# Designing a minibinder against a Rhizobium PadR regulator

The target is a PadR family transcriptional regulator from Rhizobium, and the sequence used here may represent one domain of it.

Target sequence: MFDYGELKILLVAMLAQRPSHGYELIKAIEERMQGRYSPSPGVIYPTLAWLDDMGYALVEEAIGGRKRYHLTPEGEAFFTANRSAAEELLSRSAPSENNGESIPDTLVQPMEKLSRAIRLRTRRGPLDEMTARKIAELIDAATNELEQT

The binder is a helical miniprotein of 93 residues.

Starting design: SFDDELIRMARQLSSRERLEFLRELRRELEREGISNRAIRDWVDDMLDIMEAGDEFADEFFLDMIRSLAKNPPVRRAIARLLKRFLRRRRRRQ

Modelled complex:
């Protein structure tokens, strides 16, 4: 999770890599966090508007009418001035790689899908206790199977 | 919870109805002077996502409704439009 000051720097760092549509930024952050975190559009779009108001980003129509955000020269300067913070924020996003552990892909992908599904469900509203308990029991069962080996 | 009724209504709209709803919402918010750039860009991007058939379109649509409804004038416009679309739906077969 990122506070508003961190999100401003993160978005500038993402846009320095390539111009992006607002929902592309949301998906890119979610993918970088391996489904463990996805910023709300309700946070992203006001932050993009702030970047535009500061003169750090501009929105321009691309082919097909889709709007993309681009860094301005002032935005590039802001990124360069905050490069250390930006690099720290980007490195925070991959905790599974931090350990250097060799987890088989056959386990990584289902775990990412599960994390995404839980997060998407809870963004729609609170997960009821019965459903949460059922999901927890399935996870506990998988844990028990692993410990039996 | 805070948005359960609006979300329940929004879930009833088909993908085609959601596109029409977003276009009408954009016009309503502009006409009433309660749109700002962040809201306008958000609705435009949501229209693009829906028109492209993005697999996350339904999730993003509901998230947008939930977030926009936190602004009372916007909430009232959303509620009014959702009720209108659901009434159209009850016209006969």
């Amino acid at each position: 999770m990122f506070d508003y000051g961190e999100l401003k720097i993160l978005l500038v760092a993402m846009l320095a890599q390539r111009p992006s549509h607002g929902y592309e930024l949301i998906k890119a952050i979610e993918e970088r966090m391996q489904g463990r975190y996805s910023p709300s559009p309700g946070v992203i779009y006001p932050t993009l508007a702030w970047l535009d108001d500061m003169g750090y980003a501009l929105v321009e129509e691309a082919i097909g009418g889709r709007k993309r955000y681009h860094l301005t020269p002032e935005g590039e300067a802001f990124f360069t001035a905050n490069r250390s913070a930006a690099e720290e924020l980007l490195s925070r996003s991959a905790p599974s790689e931090n350990n250097g552990e060799s987890i088989p892909d056959t386990l990584v992908q289902p775990m990412e899908k599960l994390s995404r599904a839980i997060r998407l469900r809870t963004r729609r509203g609170p997960l009821d206790e019965m459903t949460a308990r059922k999901i927890a029991e399935l996870i506990d069962a998988a844990t028990n199977e692993l410990e039996q080996t | 919870s805070f948005d359960d009724e609006l979300i329940r209504m929004a879930r009833q709209l088909s993908s085609r109805e959601r596109l029409e709803f977003l276009r009408e919402l954009r016009r309503e918010l502009e006409r009433e002077g309660i749109s700002n750039r962040a809201i306008r860009d958000w609705v435009d991007d949501m229209l693009d996502i829906m028109e492209a058939g993005d697999e996350f379109a339904d999730e993003f649509f509901l998230d947008m409704i939930r977030s926009l409804a936190k602004n009372p004038p916007v909430r009232r416009a959303i509620a009014r439009l959702l009720k209108r679309f659901l009434r159209r739906r009850r016209r006969r077969q």

The target's site includes a helical stretch bearing Tyr23, Ile26 and Lys27, with His21 in the adjoining loop. Another helical stretch runs from Pro41 through Tyr45 to Asp52 and Asp53, and strands contribute Arg66, Lys67 and Tyr69. The binder meets this surface mainly with its third and fourth helices.

Every structure and binding effect described here comes from a computational model's assessment of the interface, not from measurement. Each variant is built on the best design so far and compared with it. Swaps always refer to the binder.

## Helix 3 and the surface around target Tyr45

The first variant combines p.Ala38His, p.Asp45Glu, p.Glu59Met and p.Asp63Leu, and is a far poorer predicted binder. In the starting design, binder Asp45 hydrogen-bonds to target His21 and Tyr45, while binder Glu59 and Asp63 form salt bridges with target Arg123. The swaps lengthen the first acid, remove the other two and enlarge Ala38. No reliable pose emerges, and the loss cannot be assigned to any one swap.

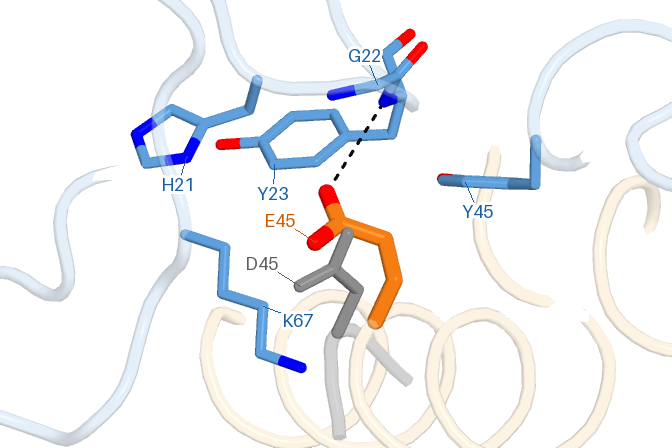
The p.Asp45Glu swap near target His21, Tyr23, Tyr45 and Lys67, with the old side chain gray, the new one orange and target residues blue. These views use one predicted model apiece and draw its polar contacts as dashes; only those that persist from model to model count as bonds in the text.

On its own, p.Asp45Met is expected to reduce affinity sharply. Besides making hydrogen bonds, the aspartate nestles against target His21, Tyr23 and Tyr45. Methionine could offer packing but has no carboxylate, and the model cannot place this binder with confidence.

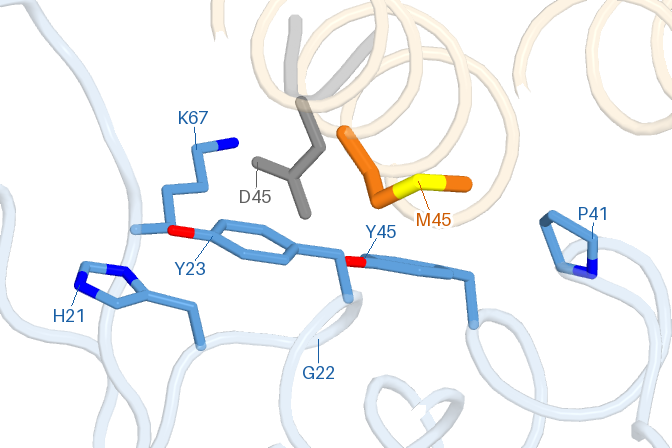
The p.Asp45Met swap beside target His21, Tyr23, Tyr45 and Lys67.

With p.Ala38Gly, predicted binding is reduced and the pose becomes uncertain. The binder's alanine only grazes target Tyr45, Pro46 and Ala49. Its methyl group may still fill useful space, or glycine may loosen the helix at this point.

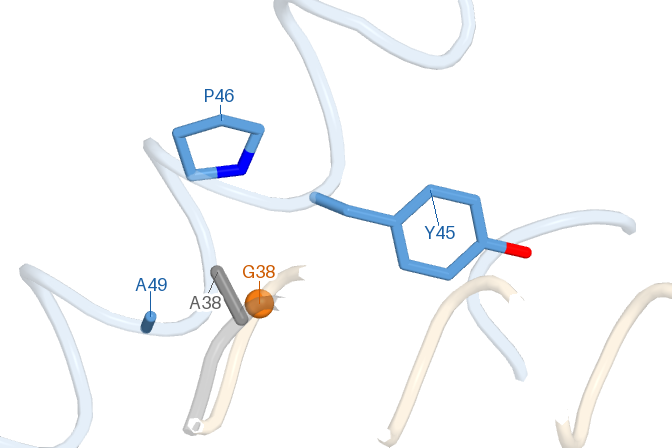
The p.Ala38Gly swap facing target Tyr45, Pro46 and Ala49.

The p.Asp45Asn variant is far inferior by the score, with no dependable pose. Asparagine keeps roughly the size of aspartate and can still form hydrogen bonds, but it is neutral and replaces an acceptor oxygen with a donor group. This suggests that the pocket by target His21 and Tyr45 needs the carboxylate itself.

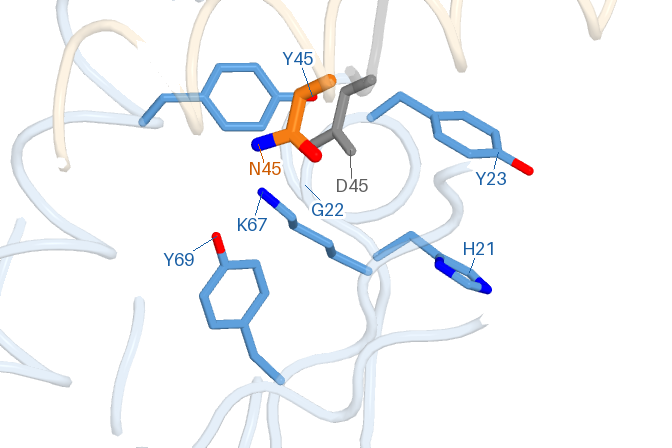
The p.Asp45Asn swap among target His21, Tyr23, Tyr45, Lys67 and Tyr69.

## Along helices 3 and 4

Predicted binding is essentially unchanged by p.Leu47Ile. Neither side chain makes lasting contact with the target. Elsewhere, binder Arg11 no longer sits close to the like charge of target Arg124, and binder Arg66 loses a hydrogen bond to the backbone of target Arg123. The swap is not kept.

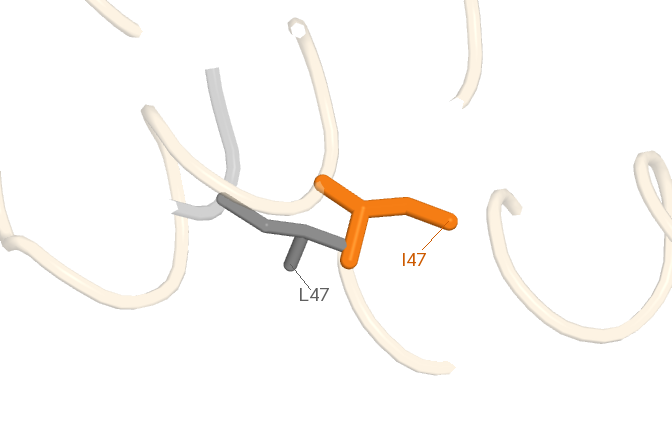
The p.Leu47Ile swap, with no target residue near enough to be drawn.

Together, p.Asp45His, p.Ile49Tyr, p.Phe56Tyr and p.Asp63Tyr make a much poorer predicted binder. Originally, binder Ile49 rests on target Tyr23 and binder Phe56 on target Arg116. The variant introduces bulky rings and removes the acids at 45 and 63, leaving no trustworthy pose. Given the earlier single swaps, losing Asp45 could be enough to explain this.

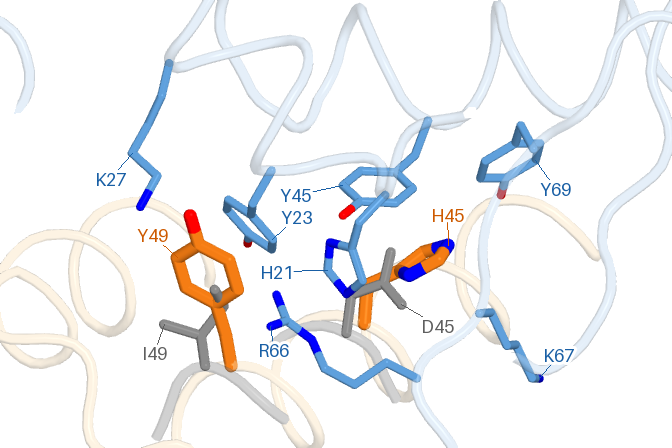
The p.Asp45His and p.Ile49Tyr swaps, laid onto the earlier design's pose near target His21, Tyr23, Lys27 and Tyr45.

The single swap p.Asp45Phe greatly reduces predicted binding. A phenyl ring might seem a natural partner for target Tyr23 and Tyr45, but it is much larger than aspartate and cannot make the same hydrogen bonds. The model finds no convincing placement, which again points to a polar need within this aromatic patch.

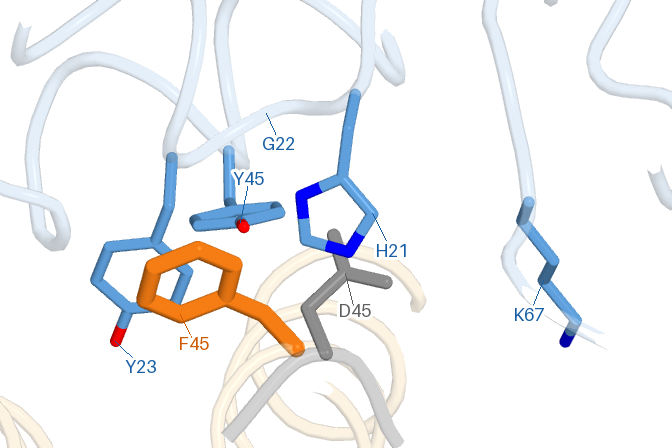
The p.Asp45Phe swap, laid onto the earlier design's pose beside target His21, Tyr23 and Tyr45.

In helix 4, p.Phe60Ile is expected to reduce affinity. The binder's phenylalanine lies against target Tyr23, and with isoleucine the pose is no longer well defined. A shorter, branched side chain probably cannot match the reach and flat face of the ring.

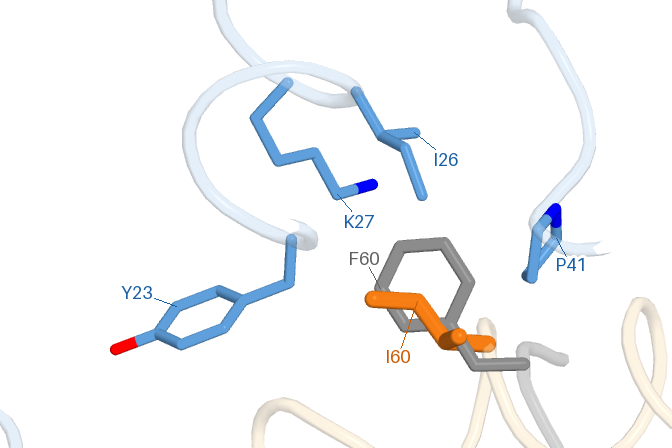
The p.Phe60Ile swap near target Tyr23, Ile26, Lys27 and Pro41.

A variant carrying p.Asp44Asn, p.Asp45Leu, p.Asp48Glu and p.Glu59Tyr is far inferior by the score. It removes the charges that pair binder Asp44 with target Lys67 and binder Glu59 with target Arg123, and lengthens binder Asp48, which rests on target Arg66. No reliable pose remains. Because Asp45 is also replaced, the result says little about the other swaps.

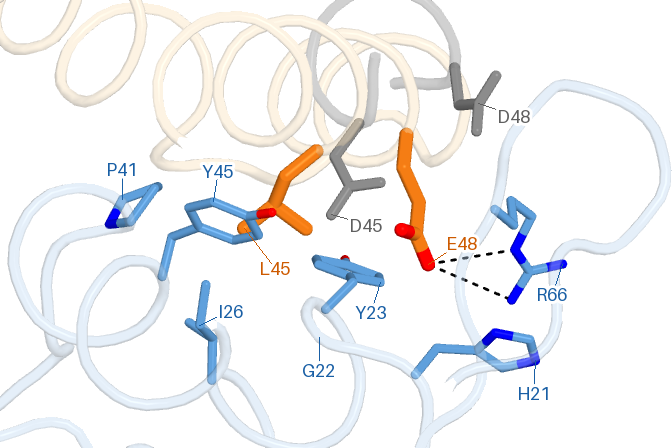
The p.Asp45Leu and p.Asp48Glu swaps near target His21, Tyr23, Tyr45 and Arg66.

## Helix 2, binder position 44 and the amino terminus

The swap p.Leu25Phe leaves predicted binding about the same. This helix 2 position has no steady contact with the target as either residue. Binder Arg66 again loses its hydrogen bond to the backbone of target Arg123, apparently at little cost, and the starting design stays in place.

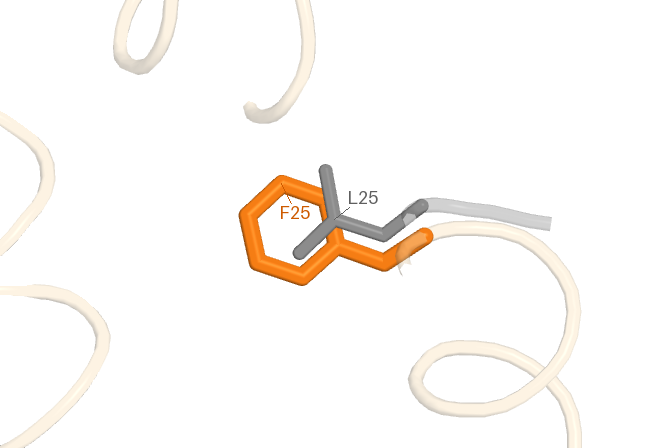
The p.Leu25Phe swap, with no target residue within drawing distance.

Next, p.Asp44Gly gives a better predicted binder and becomes the best design so far. The aspartate's salt bridge with target Lys67 disappears, glycine makes no steady contact, and binder Asp41 loses its hydrogen bond to target Tyr69. These contact changes do not explain the gain. One possibility is that removing an acid eases charge crowding among binder Asp41, Asp45 and Asp48.

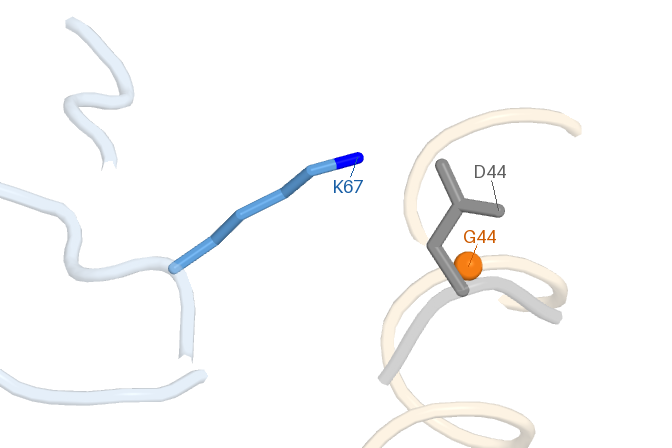
The p.Asp44Gly swap opposite target Lys67.

On this Gly44 design, p.Ser1Asn has no appreciable effect on predicted binding and is not retained. Both residues are small and polar, and neither engages the target from the binder's terminal loop.

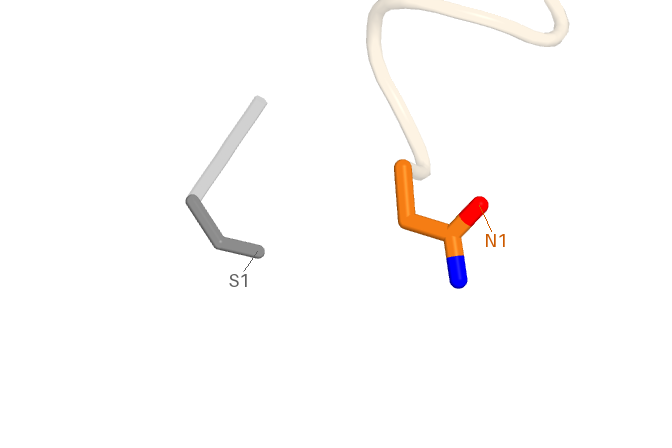
The p.Ser1Asn swap, with the old binder laid onto the new pose and no target residue close enough to show.

## The charged edges of the interface

Combining p.Arg11Lys, p.Glu59Asp, p.Asp63Ser and p.Ser67Lys is expected to reduce affinity greatly. Beforehand, binder Glu59 leans on target Leu120 and binder Asp63 pairs with target Arg123, while binder Arg11 and Ser67 only brush the target. The variant has no settled pose. Losing the salt bridge and adding a long lysine near target Ser40 are both possible causes, but neither is tested alone.

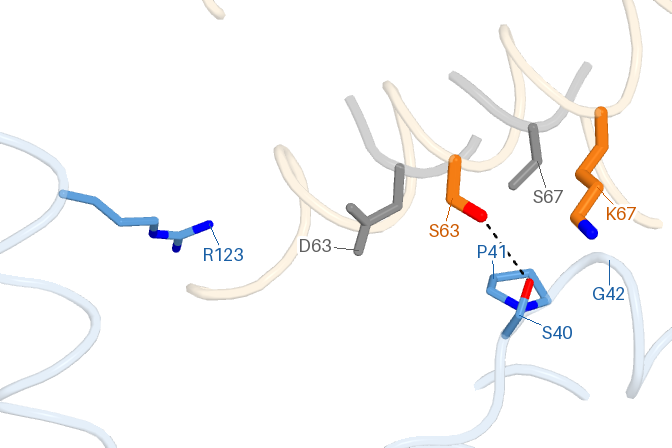
The p.Ser67Lys and p.Asp63Ser swaps near target Ser40, Pro41, Gly42 and Arg123.

With p.Arg11Met, p.Arg37Glu, p.Phe60Met and p.Asp63Glu, predicted binding is much reduced and the model cannot settle on a complex. Binder Arg37 normally forms a salt bridge with target Asp52, so glutamate there would put like charges together. The variant also removes the ring that meets target Tyr23 and lengthens the acid facing target Arg123, so the charge reversal may be only part of the cause.

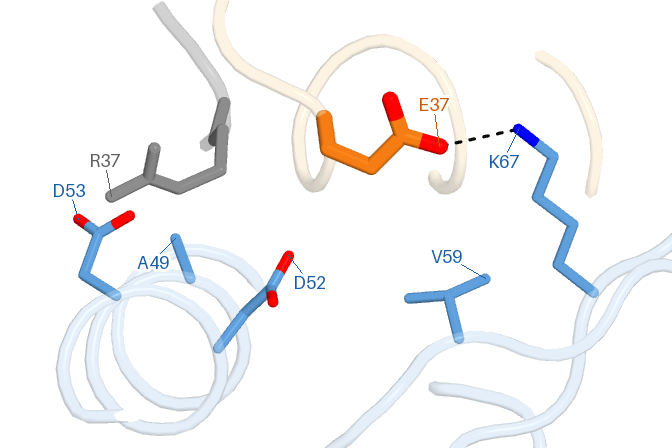
The p.Arg37Glu swap facing target Ala49, Asp52 and Asp53.

## Around target Tyr23, Lys27 and Arg66

The p.Ile49Leu variant is far superior by the score and becomes the best design so far. Both isomers pack against target Tyr23, but leucine branches farther from the backbone and is more at home in a helix, so it may seat better on the ring. Binder Phe60 also gains contact with target Arg116 and Leu120, while binder Asp41 loses its packing against target Tyr45.

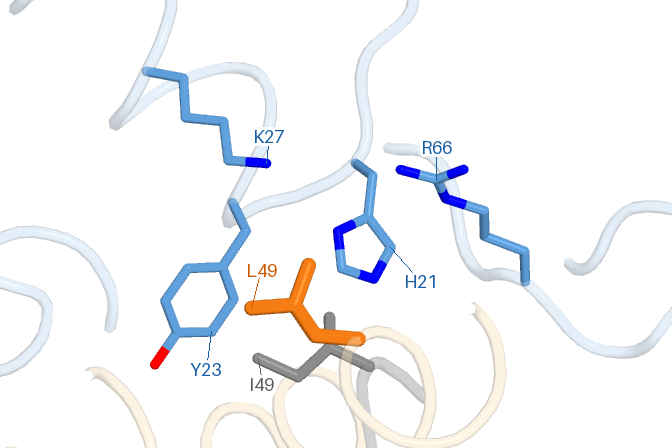
The p.Ile49Leu swap near target His21, Tyr23, Lys27 and Arg66.

Built on the Leu49 design, p.Ala38Ser, p.Asp41Lys, p.Gly44Asp and p.Arg66Tyr yield a far poorer predicted binder. It adopts a different pose. Binder Ala38 had rested on target Tyr45 and Pro46, whereas its serine replacement hydrogen-bonds to target Glu30. Binder Lys41 only skims target Ser38, the restored Asp44 finds no steady partner, and binder Tyr66 lies against target Arg66. These new contacts evidently do not make up for the old arrangement, though no swap can be singled out.

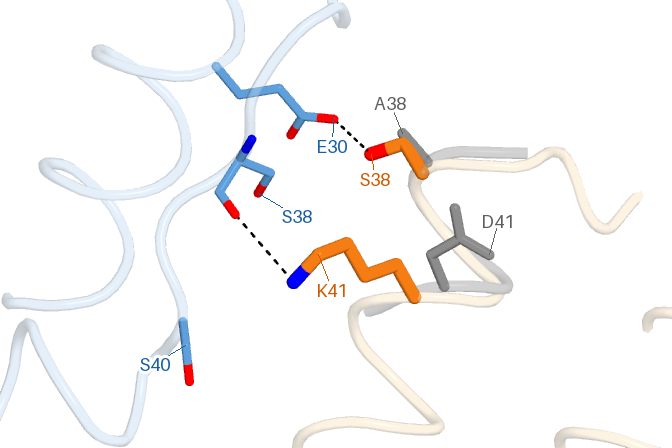
The p.Asp41Lys and p.Ala38Ser swaps, with the old binder laid onto the new pose near target Glu30, Ser38 and Ser40.

Predicted binding is strongly reduced by p.Leu49His. Histidine still touches target Tyr23 and also reaches target Arg66, but the pose shifts. Binder Asp48 loses its hold on target His21 and binder Asp54 loses its salt bridge with target Lys27, although binder Phe60 picks up target Pro41. A rigid, polar ring seems to fit this spot less well than an aliphatic side chain.

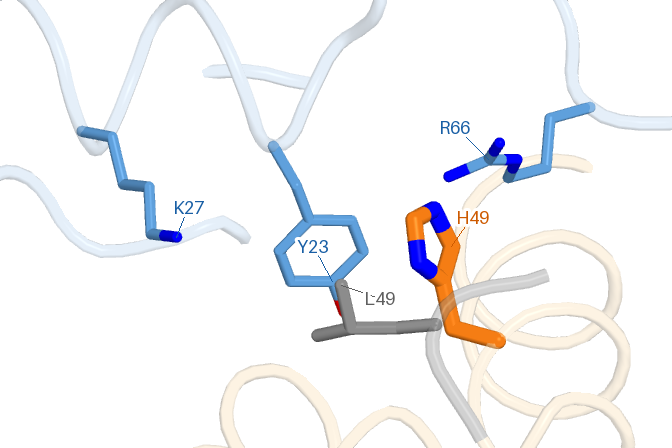
The p.Leu49His swap beside target Tyr23, Lys27 and Arg66.

The combination of p.Asp48Glu, p.Phe56Asp, p.Arg66Glu and p.Ala69Leu is expected to enhance affinity and is carried forward. Binder Glu48 keeps the aspartate's hydrogen bonds to target His21 and the Lys67 backbone, and now packs along target Arg66 and Lys67. Binder position 56 trades packing on target Lys113, Arg116 and Ala117 for a salt bridge with target Lys27. Binder Glu66 gives up the hydrogen bond to the target Arg123 backbone, and neither it nor Leu69 has a steady contact. Elsewhere, binder Arg37 gains target Ala49 and binder Glu59 leaves target Leu120. Matching acids to basic target residues is a plausible source of the gain, but the credit belongs to the whole set.

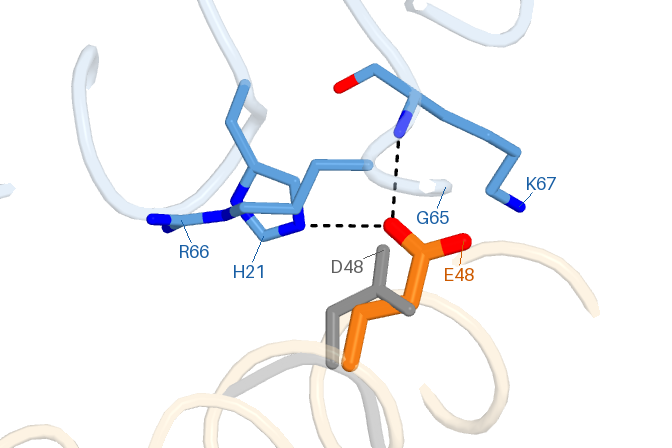
The p.Asp48Glu swap near target His21, Gly65, Arg66 and Lys67.

## The assembled interface

The best design overall carries p.Asp44Gly, p.Asp48Glu, p.Ile49Leu, p.Phe56Asp, p.Arg66Glu and p.Ala69Leu. It is a far better predicted binder than the starting design, and its interface is modelled with confidence.

Final design: SFDDELIRMARQLSSRERLEFLRELRRELEREGISNRAIRDWVGDMLELMEAGDEDADEFFLDMIESLLKNPPVRRAIARLLKRFLRRRRRRQ

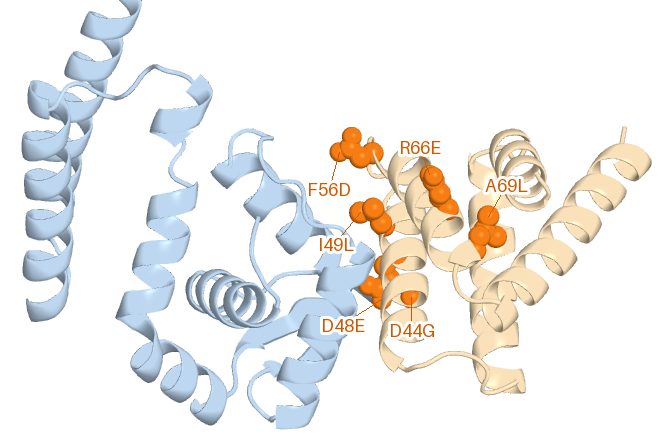
The whole final complex, with the target pale blue, the binder pale orange and the side chains that differ from the start shown as orange spheres.

## What this target wants from a binder

The predictions favor a nonpolar cluster around target Tyr23, supplied by binder Trp42, Met46, Leu49 and Phe60. Trp42, which is never varied, also hydrogen-bonds to that tyrosine and covers target Pro41, Gly42 and Tyr45. Leucine is clearly preferred over isoleucine or histidine at 49, and phenylalanine over isoleucine at 60.

Beside this cluster, the predictions favor aspartate at binder position 45. In the final model it hydrogen-bonds to target Tyr45 and the Gly22 backbone and forms a salt bridge with target Lys67. Every variant that replaces it fares far worse, even the one carrying only asparagine.

At the edges, the favored design matches the target's charges. Binder Arg37 faces target Asp52 and Asp53, binder Asp54 and Asp56 face target Lys27, and binder Glu48 lies by target His21, Arg66 and Lys67, though none of these is tested alone. Small residues suit binder positions 38 and 44, with alanine preferred to glycine at 38 and glycine to aspartate at 44.

The predictions argue against replacing Asp45, putting a polar ring at 49, trimming Phe60 to isoleucine, or assuming that every salt bridge is worth keeping. The swaps tried away from the interface, at binder positions 1, 25 and 47, make little predicted difference.